Designing a Minibinder Against an Edaphobacter N-Acetyltransferase

Our target is an N-acetyltransferase from Edaphobacter, or possibly one domain of it. The site takes in a helix near the start of the chain, the loop that follows, and the face of several strands. Against it we set a 76-residue minibinder with two helices.

The target sequence: MTKDEMETLIKTKTRNKVRIRHLEQREGDSVAFLSYSIDDPNKMTIWHTEVPLSLQHMGIGGKLVEEAVQMAARDSSYLRIVCPFAKEHLASHPELRDRYAVQLQ

The starting binder: SPAEEEEARDMRTLRRLAAALFRLMDRFDRIERELSRGGLSPAERERLDREQYRVHVRKLRLERRIERVLARLRAQ

The predicted pose of the binder on its target:
């Protein structure tokens, strides 16, 4: 199998399952992200938050979680939170749930 | 040649990483199906959520490693 054939196989296999998407925040050459999926019926799942060392202690992880909550609220989605950082952030910031009236699963 | 040897090593690595990724994708999907069936206690749901999280993170890290190997192969 050629390298192009292998790359095509990997892309084909990964494309058609739970679609994982990212919210990103860029600062210079560094990228922080939050991974999520949208599922029927109107369920948003927050999977993972990753902040590179160069961007830590700037509140960027919390901003990504807030952006995800706003998206769920805007789309009237139930929010499933698997990501431990996002769970803790929402536990420490109950005003986010009240402000956006998001329903937790 | 050294270049051919490097490409062969990268292709072996790529095959190994892809196989591992596909196994993790299958595990992710099995957990999702179990969660979707319903009838789980809160403790059972929490256990499956944590396992699915670990699988998600492992898949993500494998995808990055795969991309780095693919980038090397493209640069040759």

Every structure and every effect on binding here is computed, a judgment drawn from a modelled interface rather than a measurement. Mutations are always in the binder, and each variant is compared with the parent sequence, the best design up to that point.

1. Do Glu7→Asp and Leu14→Gly, both in the first helix, compromise recognition of the target? No, predicted recognition is essentially unaffected. Leu14 rests against the target's Met6 and Ile10, whereas glycine, with no side chain, only grazes Met6. Meanwhile Asp7 forms a salt bridge to the target's Lys3 that Glu7 lacks, and the binder's Met11 reaches further along that helix. These gains may offset the loss. The parent sequence stays.

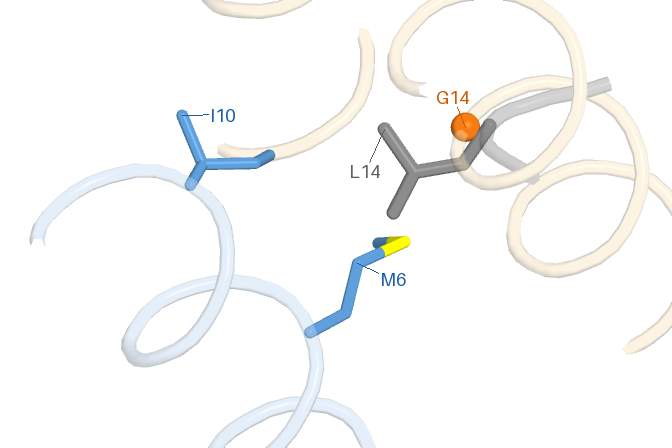
Leu14→Gly beside the target's Met6 and Ile10, with the old side chain gray, the new one orange and target residues blue. In every panel, a dashed line is a polar contact in that particular model; the discussion ignores those that don't recur across predictions.

2. Would swapping the parent sequence for the Asp29→Pro, Leu70→Met variant improve our hit? No, it is predicted to be a lateral change, and we keep the parent. Proline gives up the first helix's contact between Asp29 and the target's Lys17. In the second helix, methionine lies against the target's Glu7 just as leucine does, one greasy side chain standing in for another.

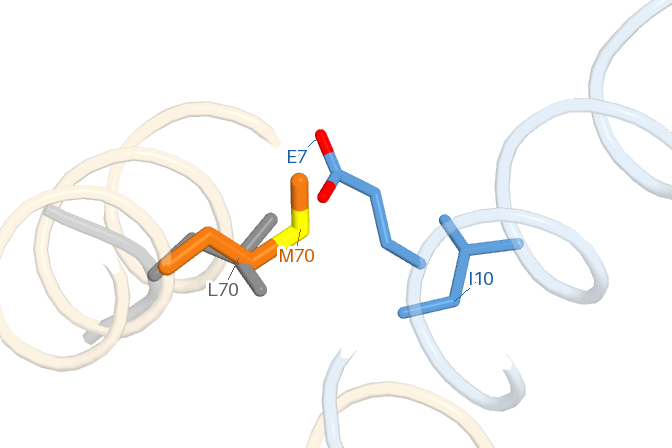
Leu70→Met with the target's Glu7 and Ile10.

3. After Leu14→Ile and Arg74→Leu, does binding go down? No, it is expected to stay level, so the parent stands. Isoleucine keeps the target's Met6 but lets go of Ile10, which the binder's Ile66 picks up. Near the end of the second helix, Leu74 trades a salt bridge with the target's Glu7 for packing against Lys3 and Glu7. Charged side chains have nonpolar stems, which may explain why leucine serves.

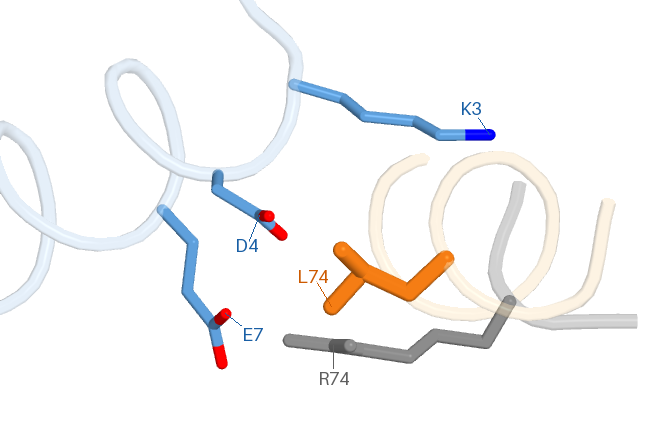
Arg74→Leu with the target's Lys3, Asp4 and Glu7.

4. Is the Tyr53→Thr, Leu70→Phe variant worse at binding than the parent sequence? Yes, it is predicted to be far worse, and we drop it. From the second helix, Tyr53 spans the target's Trp47, His48, Val82, Cys83 and Pro84, and hydrogen-bonds to His48. Little threonine reaches only Val82 and Pro84, although it bonds to the Val82 backbone. Phe70 adds the target's Met6 and Ile10 to its contacts, while the binder's Leu14 loses Ile10. The missing tyrosine is the likelier cause, but both mutations come together.

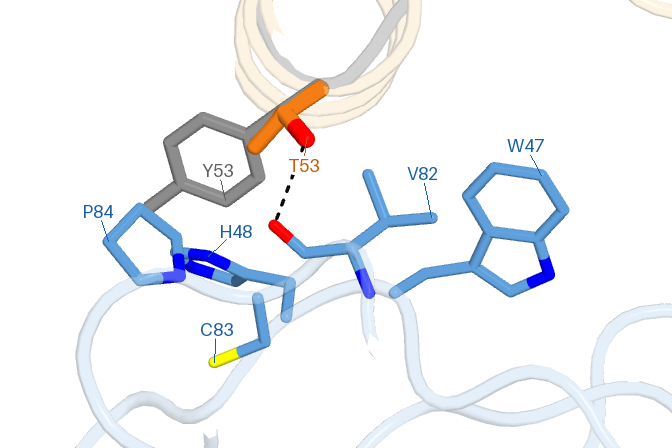
Tyr53→Thr with the target's Trp47, His48, Val82, Cys83 and Pro84.

5. Can you tell me whether Arg15→Phe and Asp49→Phe affect binding? They seem to: predicted binding weakens drastically, and the parent stays. In the parent, Arg15 leans on the target's Met6, and Asp49, in the second helix, pairs with the target's Arg80. The variant cannot be placed on the target with confidence, so we have no new contacts to read. Losing that salt bridge is a plausible cause, but only a guess.

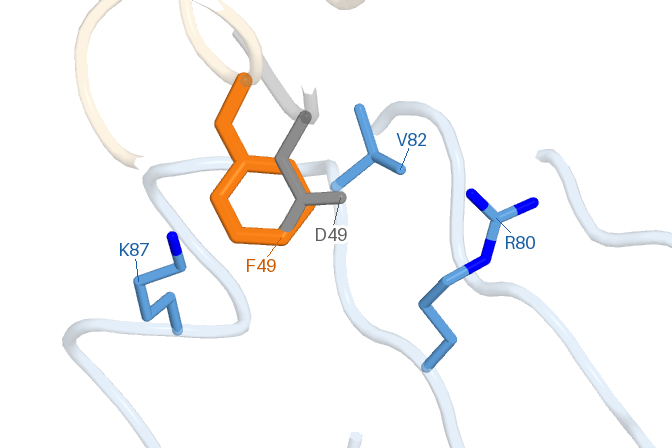
Asp49→Phe with the target's Arg80, Val82 and Lys87.

6. Do Leu35→Glu and Tyr53→Leu compromise recognition? Yes, predicted recognition suffers, and neither is kept. Late in the first helix, Leu35 hardly meets the target's Arg80, while glutamate makes a salt bridge with it. But Leu53 holds only the target's Val82 and Pro84, abandoning Trp47, His48 and Cys83. Two replacements now lose the same partners, suggesting that this spot wants tyrosine's long ring and hydroxyl.

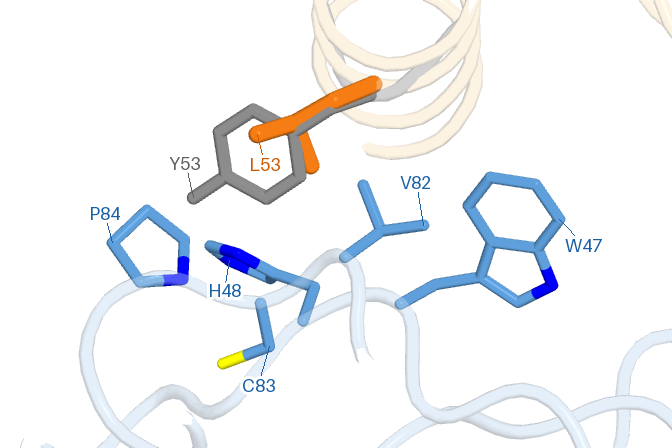
Tyr53→Leu with the target's Trp47, His48, Val82, Cys83 and Pro84.

7. Would the Met25→Leu, Arg61→Lys variant be an improvement? No, the prediction is a sideways step, leaving the parent in place. Midway along the first helix, Met25 touches the target's Thr14, and leucine touches both Thr14 and Lys13. Position 61 has no lasting target contact with either side chain. The binder's Leu60 slips off the target's Phe33, so small gains and losses may cancel.

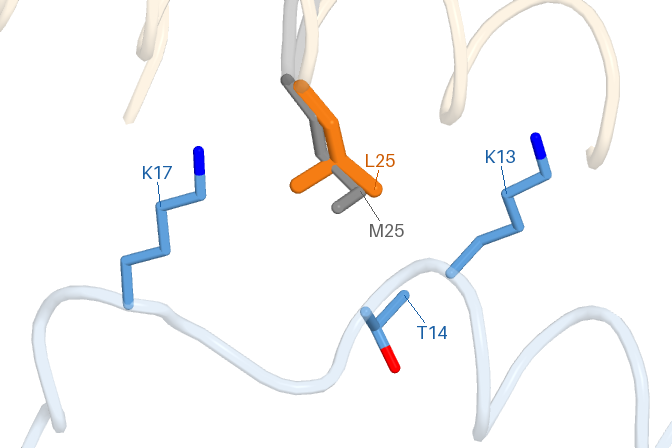
Met25→Leu with the target's Lys13, Thr14 and Lys17.

8. With Asp29→Trp and Leu60→Ile, does binding go down? Yes, it is predicted to fall, and we discard the pair. Trp29 meets the target's Lys17, as aspartate does. In the second helix, Ile60 keeps leucine's partner, the target's Phe33, and adds His48. The contacts do not explain the decline. Perhaps losing a negative charge beside lysine matters little, since Pro29 is tolerated, and the trouble lies in tryptophan's bulk or isoleucine's branching.

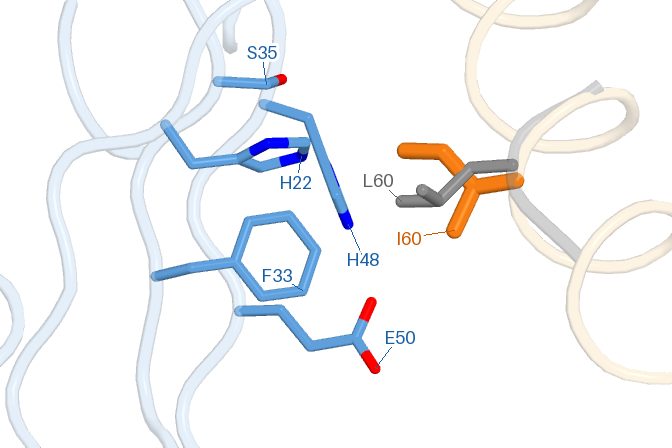
Leu60→Ile with the target's Phe33, His48 and Glu50 among its neighbours.

9. Is the Glu32→Phe, Leu70→Tyr variant a worse binder? No, it is computed to be about equivalent, and the parent remains. In the first helix, Glu32 pairs with the target's Arg80 but sits near the like-charged Asp39. Phenylalanine sheds both attraction and repulsion and settles against the target's Val18 and Trp47, apparently an even trade. Tyr70 keeps the target's Glu7 and adds Lys3.

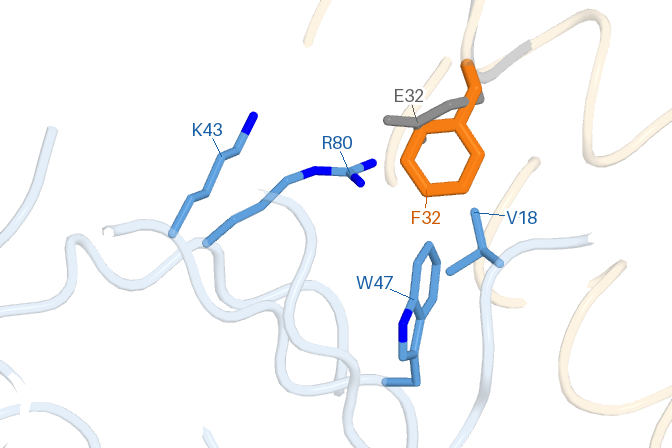
Glu32→Phe with the target's Val18, Lys43, Trp47 and Arg80.

10. Do Glu7→Asp and Leu14→Phe change how well the binder holds on? They don't appear to, by this prediction, so neither is carried forward. Phe14 covers the target's Met6 and Ile10 as leucine does, nearby contacts reshuffle, and Asp7 finds no steady partner this time. With glycine, isoleucine and phenylalanine all tolerated, position 14 seems undemanding about size.

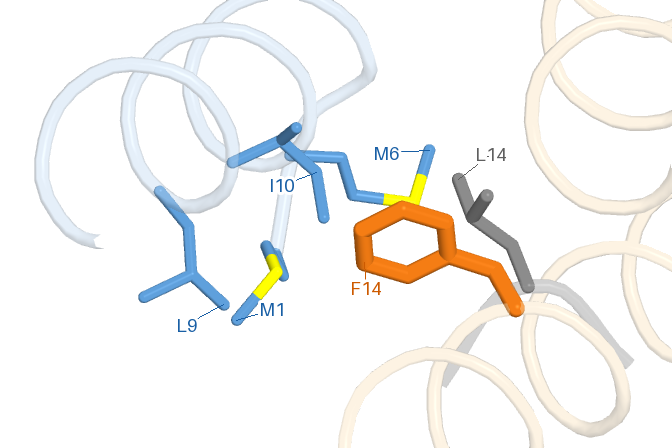
Leu14→Phe with the target's Met1, Met6, Leu9 and Ile10.

11. Do Met25→Gln and Leu35→Val compromise recognition? No, predicted recognition improves, and this variant becomes the parent sequence. Glutamine keeps methionine's contact with the target's Thr14, and its amide adds a hydrogen bond to Asn16 in the loop. The binder's Lys59 also bonds to Asn16, and its Leu21 and Phe22 close on Thr14. Val35, like leucine, only brushes the target's Arg80. A polar group facing this polar loop is the likelier explanation, though valine's share is not isolated.

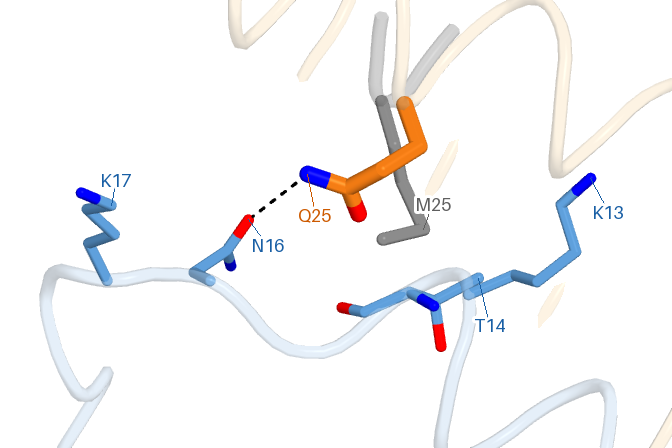
Met25→Gln with the target's Lys13, Thr14, Asn16 and Lys17.

12. Would trading this parent for the Phe22→Tyr, Lys59→Gln variant improve our hit? Yes, an improvement is predicted, and we carry both forward. In the first helix, Phe22 touches the target's Leu9, Ile10, Lys13 and Thr14, yet tyrosine keeps only Lys13. From the second helix, Gln59 preserves the hydrogen bond to the target's Asn16 without lysine's charge, which may suit a loop already rich in positive residues. The binder's Gln25 shifts its bond from Asn16 to the target's Arg15 backbone. Notice that a mutated residue can touch less while the design fares better.

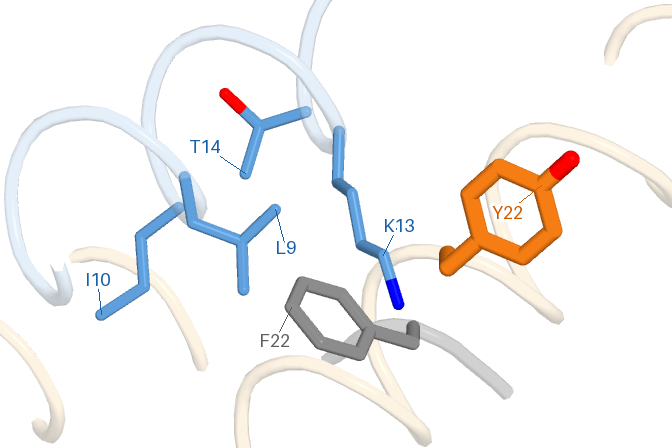
Phe22→Tyr with the target's Leu9, Ile10, Lys13 and Thr14.

13. After Tyr22→Pro and Phe28→Thr, does binding drop? No, it is modelled as staying level, and the parent is retained. Proline still touches the target's Lys13. Further along the first helix, threonine loses Phe28's contacts with the target's Asn16 and Trp47, and the binder's Gln25 loses its backbone bond. A few contacts appear elsewhere, but they hardly explain such tolerance, especially as proline usually strains a helix.

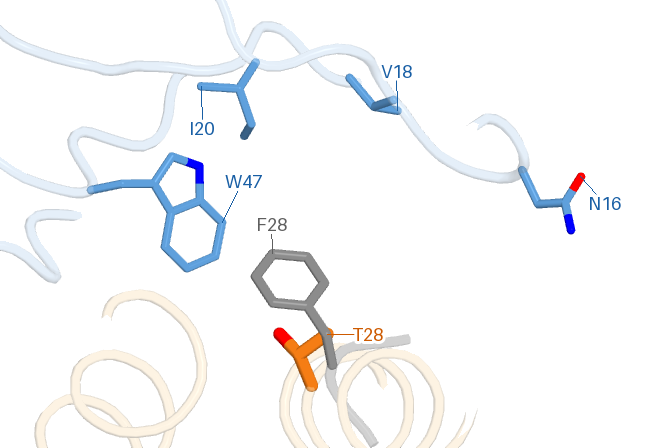
Phe28→Thr with the target's Asn16, Val18, Ile20 and Trp47.

14. Is the Ser36→Asn, Leu60→Phe variant worse than the parent sequence? Yes, it is predicted to bind less well, and we set it aside. Position 36, late in the first helix, only skims the target's Lys43 either way. Leu60 now lies against the target's Phe33 and His48, while phenylalanine keeps only Phe33. Several first-helix contacts with the loop also vanish, so the larger ring may be unseating the binder.

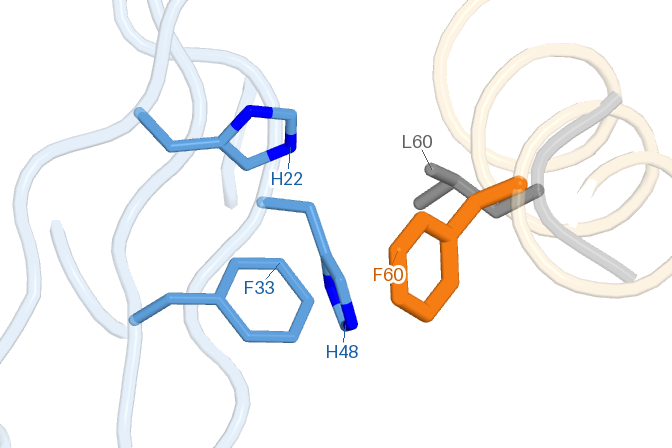
Leu60→Phe with the target's His22, Phe33 and His48.

15. Can you tell me whether Tyr22→Phe and Leu60→Met affect binding? They seem to: predicted binding weakens, so the parent holds. Phe22 regains the target's Leu9 and Ile10, and Met60 keeps its Phe33 and His48. However, the binder's Gln25 loses its backbone bond, and its Glu7 and Met11 lose contacts with the target's helix. Either mutation could be responsible, since one undoes part of an earlier gain and the other changes a leucine's shape.

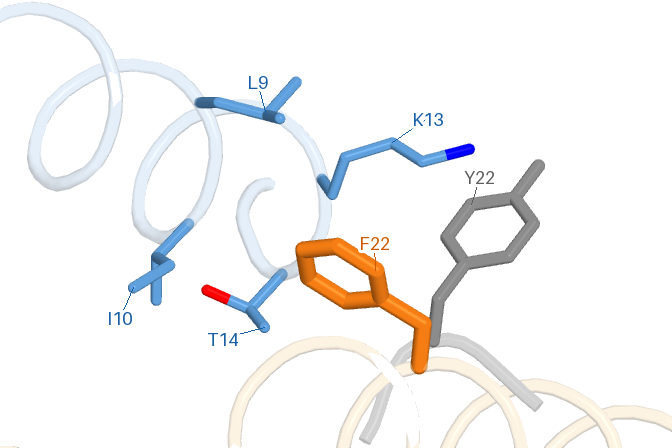
Tyr22→Phe with the target's Leu9, Ile10, Lys13 and Thr14.

16. Do Leu60→Arg and Glu63→Met compromise recognition? Yes, it is predicted to be compromised, and neither is kept. Arginine stays on the target's Phe33 and gains a salt bridge with Glu50, but leaves His48. One turn along, Met63 reaches the target's Ile10, where glutamate has no steady partner. The binder's Leu14 loses Ile10, and its Gln25 loses the target's Arg15. Every variant replacing Leu60 fares worse, which points to leucine's shape, although each carries another mutation.

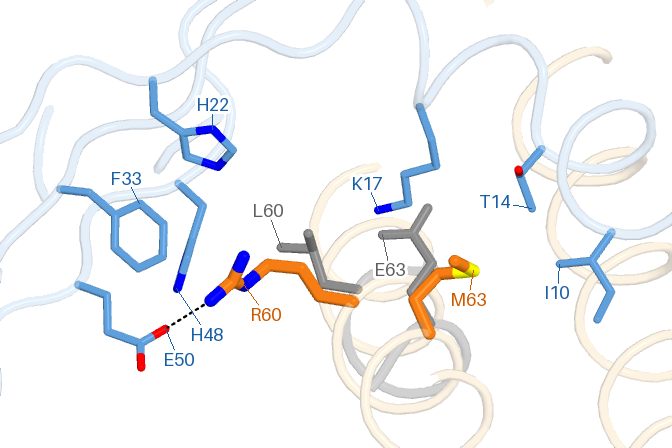
Leu60→Arg and Glu63→Met with target residues including Ile10, Phe33, His48 and Glu50.

The best design overall is variant 12, carrying Phe22→Tyr, Met25→Gln, Leu35→Val and Lys59→Gln. It is predicted to bind better than the start, with a confidently modelled interface.

Its sequence: SPAEEEEARDMRTLRRLAAALYRLQDRFDRIEREVSRGGLSPAERERLDREQYRVHVRQLRLERRIERVLARLRAQ

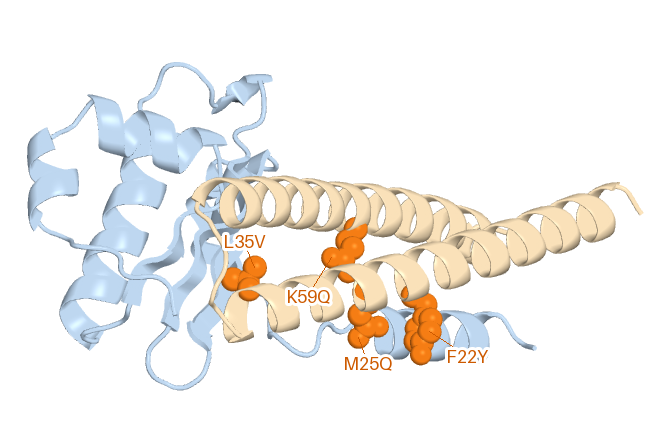
The whole final complex, with the target pale blue, the binder pale orange and side chains that differ from the start as orange spheres.

So what does this target want? On its strands, the predictions favor the binder's Tyr53, reaching from the target's Trp47 and His48 to Pro84, and a leucine at 60 against the target's Phe33 and His48. They favor keeping binder Asp49 opposite the target's Arg80, on less certain evidence. The binder's Gln52, His56 and Arg64 also make polar contacts here, but go untested.

Along the target's loop, the predictions favor neutral polar side chains, glutamines at binder positions 25 and 59, together with tyrosine at 22 and valine at 35, though these arrive in pairs and share the credit. Binder positions 14, 32, 70 and 74 appear more forgiving. The predictions argue against shrinking Tyr53, replacing Leu60, or putting phenylalanines at both 15 and 49, and against assuming that an extra salt bridge or more packing makes a better design.